Substitutions in a Nanobody Modelled on an Arabidopsis TIR Domain Protein

The starting design was a 124-residue nanobody set against a TIR domain-containing protein from Arabidopsis thaliana. Its CDR3 lay along a target loop, while CDR1 and CDR2 met a neighbouring helix. Every structure and effect reported here was computed by prediction, not measured.

Target: MNSSPKMKHDVFISFRSKDTRDNFVSHLCGCLRRKRIKTFLYDELPADERYEESLKAIEVSKISVIVFSENFGDSRWCLDEVVAILKCKEKFGQIVIPVLYHVDPLDIENQTGSFGDAFAKRRDKAEQLQEWKDSFTEAINLPGWSTAYLSDEEMLVNGIAREIENKLLRASRTKISYTKAELTELCGSGLGPFLGFTIKLKDQTDLVVFQRC

Starting design: QVQLQESGGGLVQAGGSLKLSCTASGLDFFSYAMGWFRQIARKKREFVASIIWSDGSTNYLDSVKGRFIISRDDAKNTLYLQMNSLKPEDTAVYYCAAAQFPGGGDSESAYRYWGQGTQVTVSS

Co-folded model of the target and the binder:
């Protein structure tokens, strides 16, 4: 029986520090934290804990954001994180948001440009190389964000933060959904005590279970 | 396997109204920007309206602003286009589409999944 760990973070951000730490990631993290969204960045840990704690943090985060940048594929660390994130998506349904930060998704998919160069340098076993390539291809085919379509960084950061906020809100809701036919049938049956309460969602949107007729 | 399906098209007199719907199998609209495009005969497909599902922000082709209203129903995973004050030049095949990346709103290339289209004909 699979046992899910207690969530410690709302958002994990996978990024290449060389490319994005001091600009895009700094702004995104600041925006998220102003919204009181618990955000994990690996470089806020002591250096000797970073790799292992980052991999553990993925499993205890509600959302993973992957910031693909020019030199992202050069880091074994980043390659391993994408694999781990997609395993969490498959196993636990973790929400994954790719961000194409000044990179062309075709370069990732076709293994060209800086991504092609990064993979060509690797001498790992063919199975590992293929796993990394498959994970990158899967990630960039998810709905996400791209500087190709929204290059204004303030708008990009705000859009990503708003999506994250809305997805965290949606994930926290209790699903309460009844068709009109189902409610009519229940109202006309001996299940009156079941129908005798009002159901209220956290976001103040009510789906009202009617009182016994 | 993702399929988008439009409905609600038809023949209407100028000045009339129609409401288009778009539903999907295999796709949760919440993660996407959704859009409507139309293709007038012998012309390129043109953007009509879009909505970022998660926050409800919208964008419209200038010639339809004030007449067309894009909307969503998250509970039903259904996209709508209310078309009011219809003109003969609105005659087209209307397509529902889902964009992988927001911000490409009026760019056809930003939209990955497409419906089969529904005909709207506005008679003078």
């Amino acid at each position: 029986m699979n046992s899910s760990p207690k969530m410690k973070h709302d958002v994990f951000i996978s990024f290449r520090s060389k490319d994005t730490r001091d600009n895009f990631v700094s702004h995104l993290c600041g925006c998220l934290r102003r919204k009181r969204i618990k955000t994990f960045l690996y470089d806020e840990l002591p250096a000797d804990e970073r790799y292992e704690e980052s991999l553990k943090a993925i499993e205890v985060s509600k959302i993973s954001v992957i910031v693909f940048s020019e030199n992202f594929g050069d880091s074994r660390w980043c390659l391993d994180e994408v694999v781990a994130i997609l395993k969490c998506k498959e196993k636990f349904g973790q929400i994954v948001i790719p961000v194409l930060y000044h990179v062309d998704p075709l370069d990732i998919e076709n293994q060209t440009g800086s991504f092609g160069d990064a993979f060509a340098k690797r001498r790992d076993k063919a199975e590992q190389l293929q796993e990394w390539k498959d994970s990158f291809t899967e990630a960039i085919n998810l709905p996400g964000w791209s500087t190709a379509y929204l290059s204004d960084e303030e708008m990009l950061v705000n859009g990503i933060a708003r999506e994250i906020e809305n997805k965290l809100l949606r994930a926290s809701r209790t699903k309460i959904s009844y068709t009109k036919a189902e409610l009519t049938e229940l109202c006309g049956s001996g299940l009156g005590p079941f129908l005798g309460f009002t159901i209220k969602l956290k976001d103040q949107t009510d789906l009202v279970v009617f009182q016994r007729c | 396997q993702v399929q988008l399906q439009e409905s609600g098209g038809g023949l209407v007199q100028a000045g009339g109204s129609l409401k288009l719907s778009c539903t999907a199998s295999g796709l949760d609209f919440f993660s996407y920007a959704m859009g409507w495009f139309r293709q007038i005969a012998r012309k390129k497909r043109e953007f009509v309206a879009s909505i970022i599902w998660s926050d409800g922000s919208t964008n419209y082709l200038d010639s339809v602003k004030g007449r067309f209203i894009i909307s969503r129903d998250d509970a039903k995973n259904t996209l709508y286009l209310q078309m009011n004050s219809l003109k003969p030049e609105d005659t087209a095949v209307y397509y529902c589409a889902a964009a992988q990346f927001p911000g490409g709103g009026d760019s056809e290339s930003a939209y990955r999944y497409w419906g089969q289209g529904t005909q709207v004909t506005v008679s003078s």

Numbering is sequential along each chain, following no antibody scheme. In CDR3, Gln100, Phe101, Pro102, Ala110 and Arg112 covered the target's loop from Ile140 to Tyr149. On the helix, the binder's Asp28 and Asp74 paired with Arg170, Asp55 paired with Arg162, and Phe30 rested against Asn166, Lys167 and Arg170. Each round altered the best design so far, called the template, and was compared with it.

Round 1. Phe101Trp + Pro102Trp, applied to this binder, was predicted to yield a tighter binder. Trp101 kept the phenylalanine's target partners: Leu100, Gly144, Trp145, Ser146 and Tyr149. Trp102 still lay against the target's Trp145, but also reached Glu163 and formed a main-chain hydrogen bond with Gly144, plausibly because it has the amide hydrogen that proline lacks. The binder's Ser109 gained a hydrogen bond to Tyr149, while Ser31 lost its hold on Pro143 and Lys167. The pair, whose effects could not be separated, entered the template.

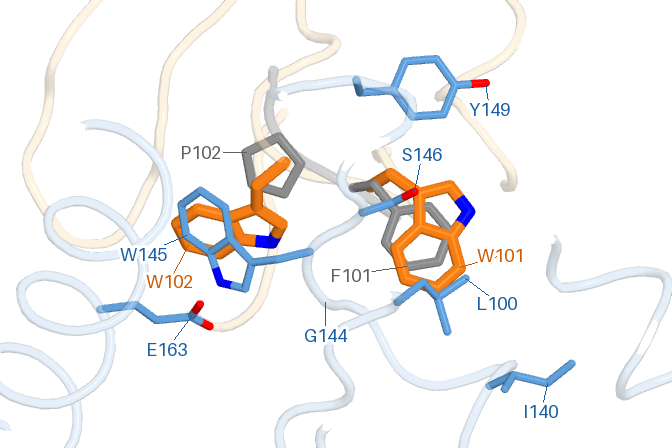
Phe101Trp + Pro102Trp near the target's Gly144, Trp145, Tyr149 and Glu163, with old side chains gray, new ones orange and target residues blue. These views use one predicted model apiece and draw its polar contacts as dashes; the text follows the consensus of the predictions, so the two can differ.

Round 2. It would seem that Asp28Ala + Phe30Glu + Ser54Gln left predicted affinity far lower. The original residues had supplied a salt bridge to the target's Arg170, an aromatic face against the helix and a hydrogen bond to Asn166. The variant could not be placed reliably, so the loss could not be apportioned.

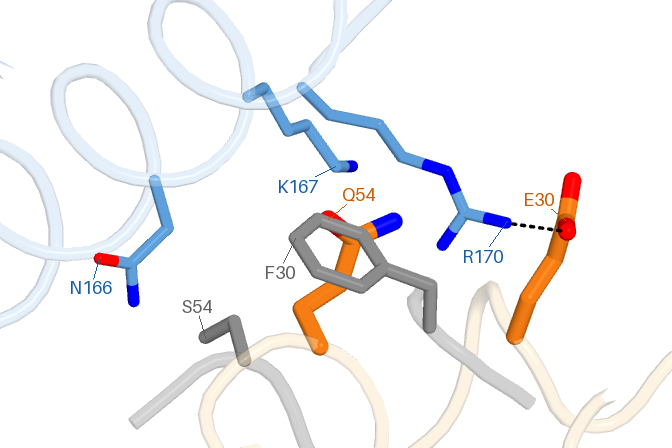
Phe30Glu and Ser54Gln beside the target's Asn166, Lys167 and Arg170.

Round 3. Regarding the target, the Ala110Glu variant was predicted to be a much worse binder than the template. The CDR3 alanine had sat against the target's Tyr149. No dependable arrangement emerged for glutamate, whose length and charge probably suited that close, nonpolar contact poorly.

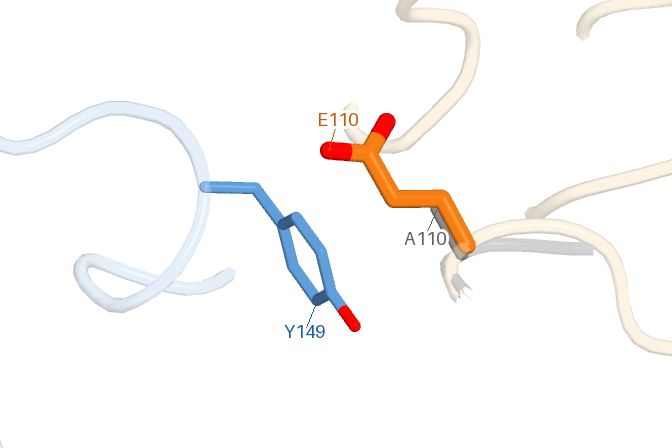
Ala110Glu, superimposed on the template's pose, beside the target's Tyr149.

Round 4. With Asp28Gly + Ser31Ala + Ala110Ser in place, modelled binding fell steeply, and the binder's position became uncertain. Ser31 had only grazed the target. Removing the carboxylate that paired with Arg170, or adding a hydroxyl beside Tyr149, therefore seemed the likelier cause.

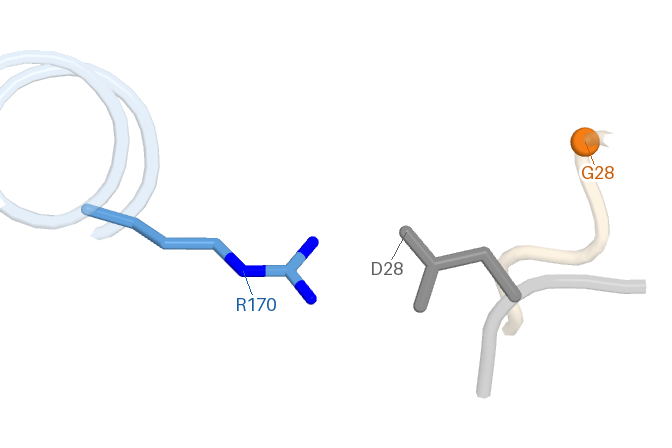
Asp28Gly, superimposed on the template's pose, beside the target's Arg170.

Round 5. With Ser31Ala + Trp101Phe + Trp102Tyr, the predicted association seemed to deteriorate. Ala31 was as marginal as the serine, and Phe101 no longer lay against the target's Gly144. Tyr102 kept the tryptophan's contacts and added a hydrogen bond to Glu163, but the binder's Phe30 and Ser54 both lost interactions with Asn166. The extra hydrogen bond evidently did not offset the other changes.

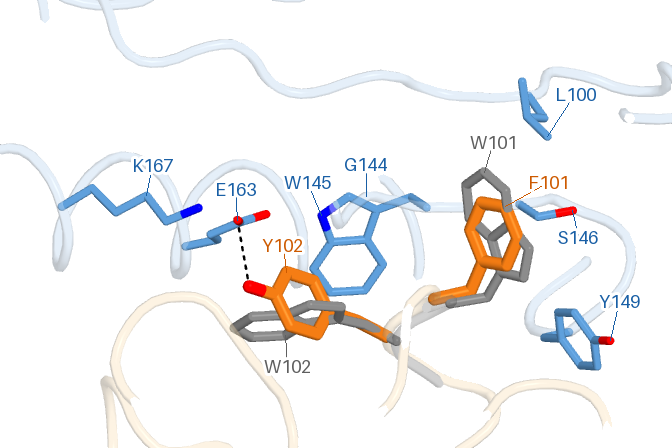
Trp101Phe and Trp102Tyr among the target's Leu100, Gly144, Trp145, Tyr149 and Glu163.

Round 6. Tyr113His was predicted to yield a binder about equivalent to the template, which was retained. The tyrosine had just brushed the target's Asn141, and histidine made no lasting contact, suggesting that this CDR3 position contributed little.

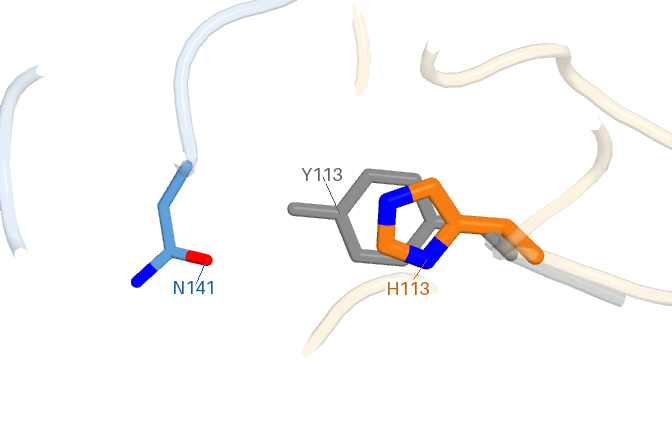
Tyr113His and the target's Asn141.

Round 7. Phe30Thr + Ser31Gly + Gly104Leu appeared to leave computed affinity far lower, with no trustworthy placement. Threonine offers much less surface than the ring that had spanned the target's Asn166, Lys167 and Arg170. Leucine also added bulk to CDR3 where glycine had skimmed Tyr149, so either might have been responsible.

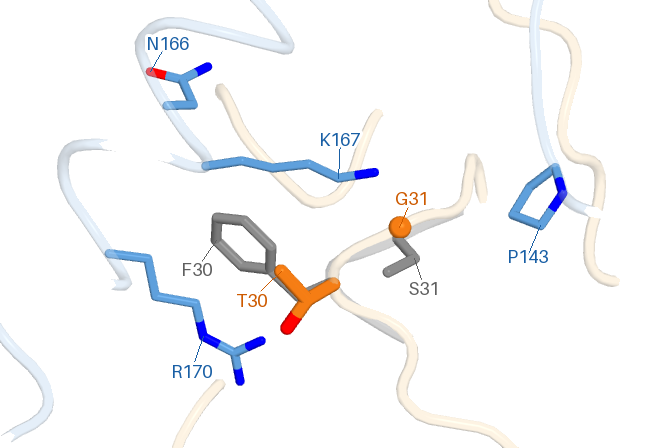
Phe30Thr and Ser31Gly, superimposed on the template's pose, near the target's Pro143, Asn166, Lys167 and Arg170.

Round 8. The Phe30Leu + Ser31Thr + Gly104Asp variant was predicted to be a much worse binder than the template, and its orientation was unresolved. Leucine preserved the hydrophobic character of position 30 but not its flat ring. Because Gly104 was again replaced, a need for aromatic packing on the target helix could not be distinguished from a need for glycine's flexibility in CDR3.

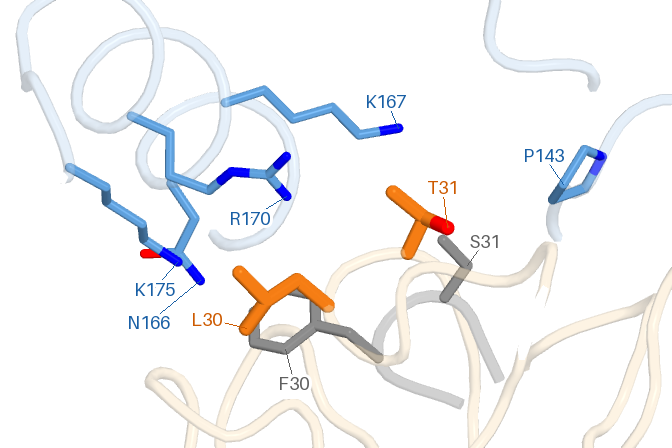
Phe30Leu and Ser31Thr with the target's Pro143, Asn166, Lys167 and Arg170.

Round 9. With Trp101Met + Ser109Met + Arg112Asn in place, predicted binding fell sharply. Three CDR3 contacts were altered together: the broad indole packing, the serine's hydrogen bonds to the target's Tyr149, and the arginine's hydrogen bonds to Asn141. No credible complex was obtained to show which mattered most.

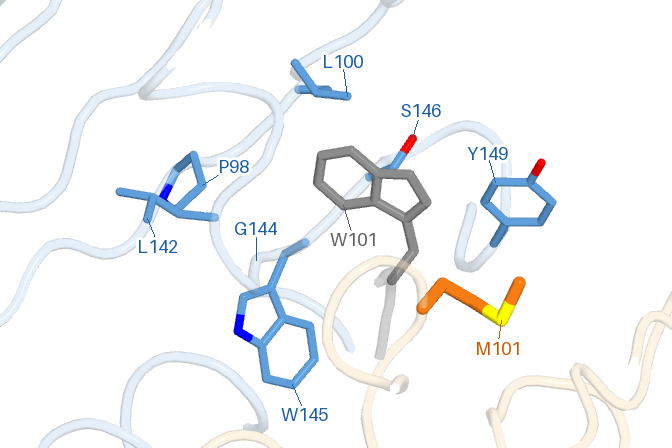
Trp101Met with the target's Pro98, Leu100, Gly144, Trp145 and Tyr149.

Round 10. With Trp101Leu alone, the modelled association seemed to deteriorate severely, leaving no well-defined binding mode. Both phenylalanine and tryptophan had fitted among the target's Leu100, Trp145 and Tyr149. The site thus appeared to require a broad aromatic face, which hydrophobicity alone could not replace.

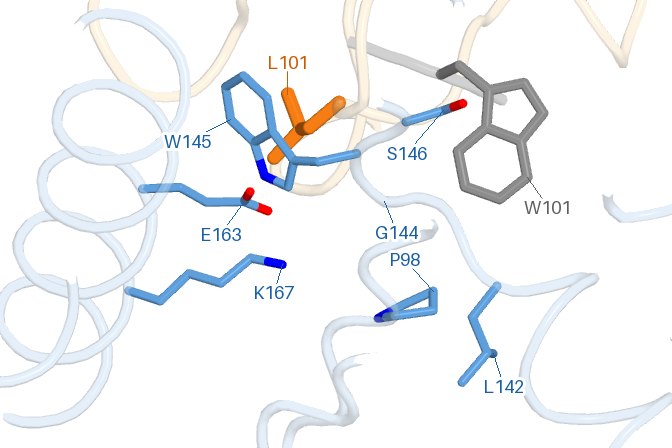
Trp101Leu, superimposed on the template's pose, near the target's Pro98, Gly144, Trp145 and Ser146.

Round 11. Ser31Met + Asp55Val + Ser107Gly was predicted to yield a far looser binder. Asp55 had formed a salt bridge with the target's Arg162, and Ser107 had rested on Tyr149. Valine offers no polar side chain to an arginine, and glycine may have slackened CDR3, but the model was too uncertain to support either explanation.

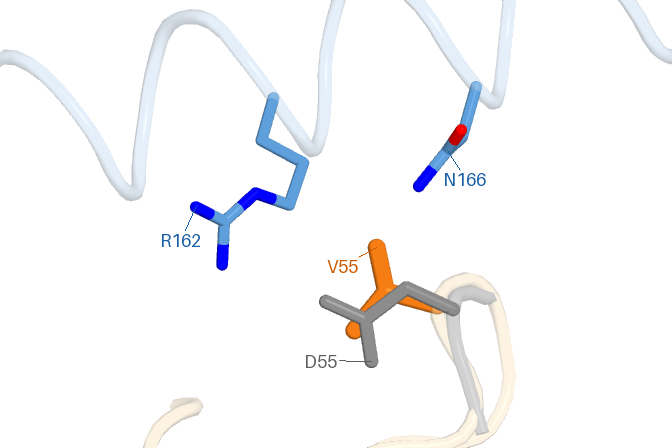
Asp55Val, superimposed on the template's pose, near the target's Arg162 and Asn166.

Round 12. It would seem that Ser31Asp + Asp55Gln + Asp106Ser left predicted affinity higher. Asp31 turned a glancing CDR1 contact into a salt bridge with the target's Lys167. Gln55 surrendered the salt bridge to Arg162 but still lay against it, and the binder's Ser54 lost a hydrogen bond to Asn166. Neither residue at position 106 held a steady contact. The new ion pair was a plausible, though not isolated, source of the gain, and all three substitutions joined the template.

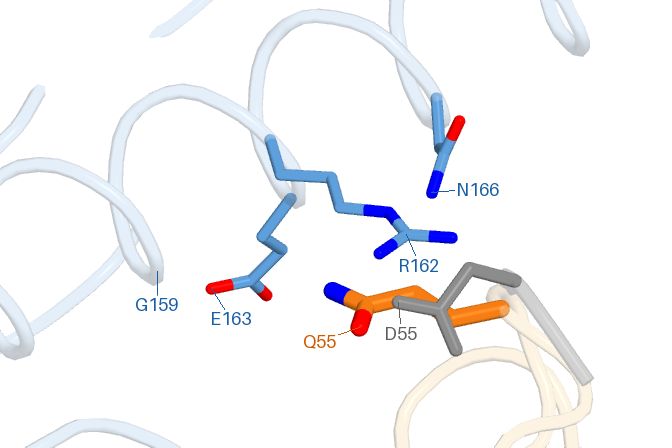
Asp55Gln near the target's Gly159, Arg162, Glu163 and Asn166.

Round 13. Regarding the target, the Trp102Ile variant was predicted to be a far better binder than the template, and replaced it. Isoleucine kept the main-chain hydrogen bond to the target's Gly144 and the packing against Gly144 and Trp145, but no longer reached Glu163. No new contact accounted for the gain. A compact, branched side chain may simply have fitted the space with less crowding.

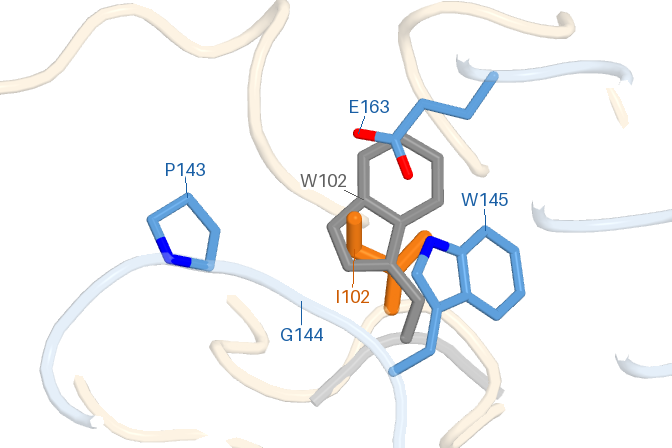
Trp102Ile beside the target's Pro143, Gly144, Trp145 and Glu163.

Round 14. With Ser57Ile in place, computed binding stayed roughly level, and the template was kept. This CDR2 serine had lain at the fringe of the target's Arg162. Isoleucine found no consistent partner, so its added hydrophobic surface apparently went unused.

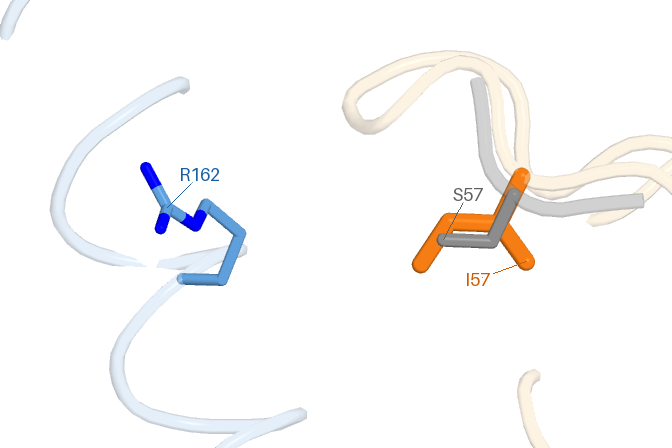
Ser57Ile and the target's Arg162.

Round 15. With Asp28Thr + Ile102Arg + Ser107Asp, the predicted association seemed to deteriorate greatly. Arg102 gained a salt bridge with the target's Glu163 and a hydrogen bond to the Pro143 backbone, but brought its positive charge close to Lys167. Thr28 lost the salt bridge to Arg170, although the binder's framework Asp74 formed one. Asp107 stayed against Tyr149, while the binder's Arg112 lost its packing on Asn141. Repulsion, crowding and the loss of Asp28 could each have outweighed the added bonds.

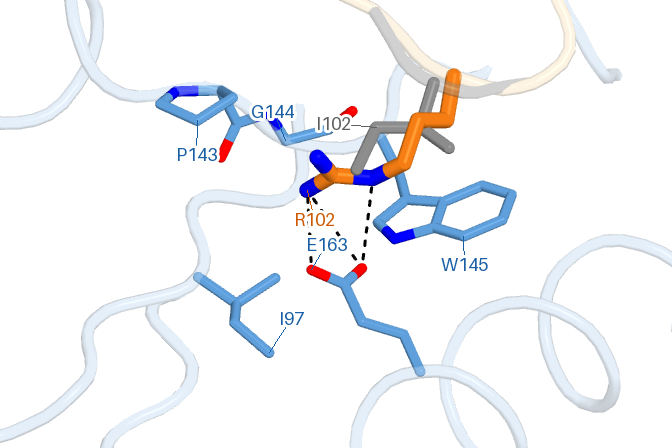
Ile102Arg among the target's Pro143, Gly144, Trp145 and Glu163.

Round 16. Ile102Phe, applied to the template, was predicted to yield a looser binder. Phenylalanine preserved the isoleucine's contacts and extended to the target's Pro143 and Glu163. Like tryptophan, it touched more of the target yet fared worse, supporting the inference that this site suited a compact side chain.

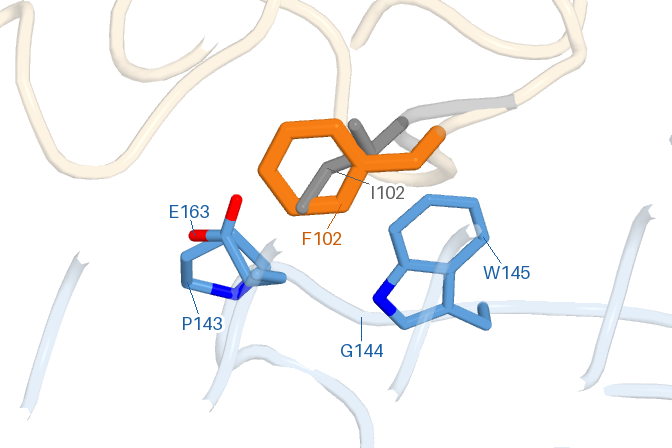
Ile102Phe beside the target's Pro143, Gly144, Trp145 and Glu163.

The best design overall was the template from round 13, carrying Ser31Asp + Asp55Gln + Phe101Trp + Pro102Ile + Asp106Ser. It was predicted to bind far better than the starting design, with a confidently modelled interface in which Trp101 also reached the target's Pro105, and Gln55 hydrogen-bonded to Arg162 and the Gly159 backbone.

Final design: QVQLQESGGGLVQAGGSLKLSCTASGLDFFDYAMGWFRQIARKKREFVASIIWSQGSTNYLDSVKGRFIISRDDAKNTLYLQMNSLKPEDTAVYYCAAAQWIGGGSSESAYRYWGQGTQVTVSS

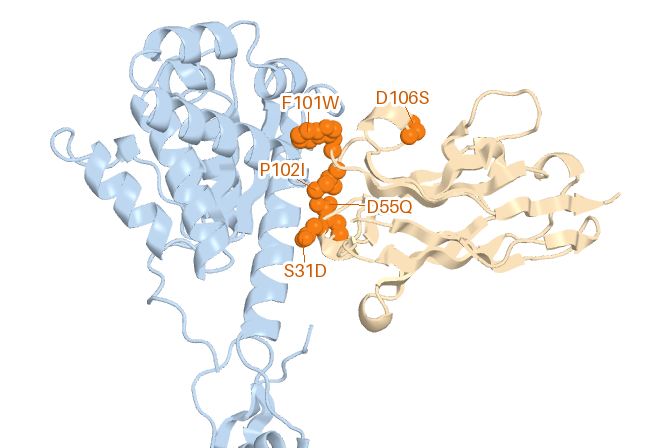
The whole final complex, with the target pale blue, the binder pale orange and side chains that differ from the start as orange spheres.

On the target's loop, the predictions favored a large aromatic residue at binder position 101 and a compact hydrophobic one at 102, able to bond to Gly144 through its main chain. Small residues at 107, 109 and 110 lined the target's Tyr149, while the binder's Gln100 and Arg112 supplied hydrogen bonds around Asn141. On the helix, the favored design placed carboxylates at 28 and 31 opposite Arg170 and Lys167, phenylalanine at 30, and a polar residue at 55 facing Arg162, although these were tested only in combinations. Positions 57 and 113 tolerated the substitutions tried. The predictions argued against leucine at 101, glutamate at 110, and bulky side chains at 102 that reach toward the target's Glu163, even when they add contacts.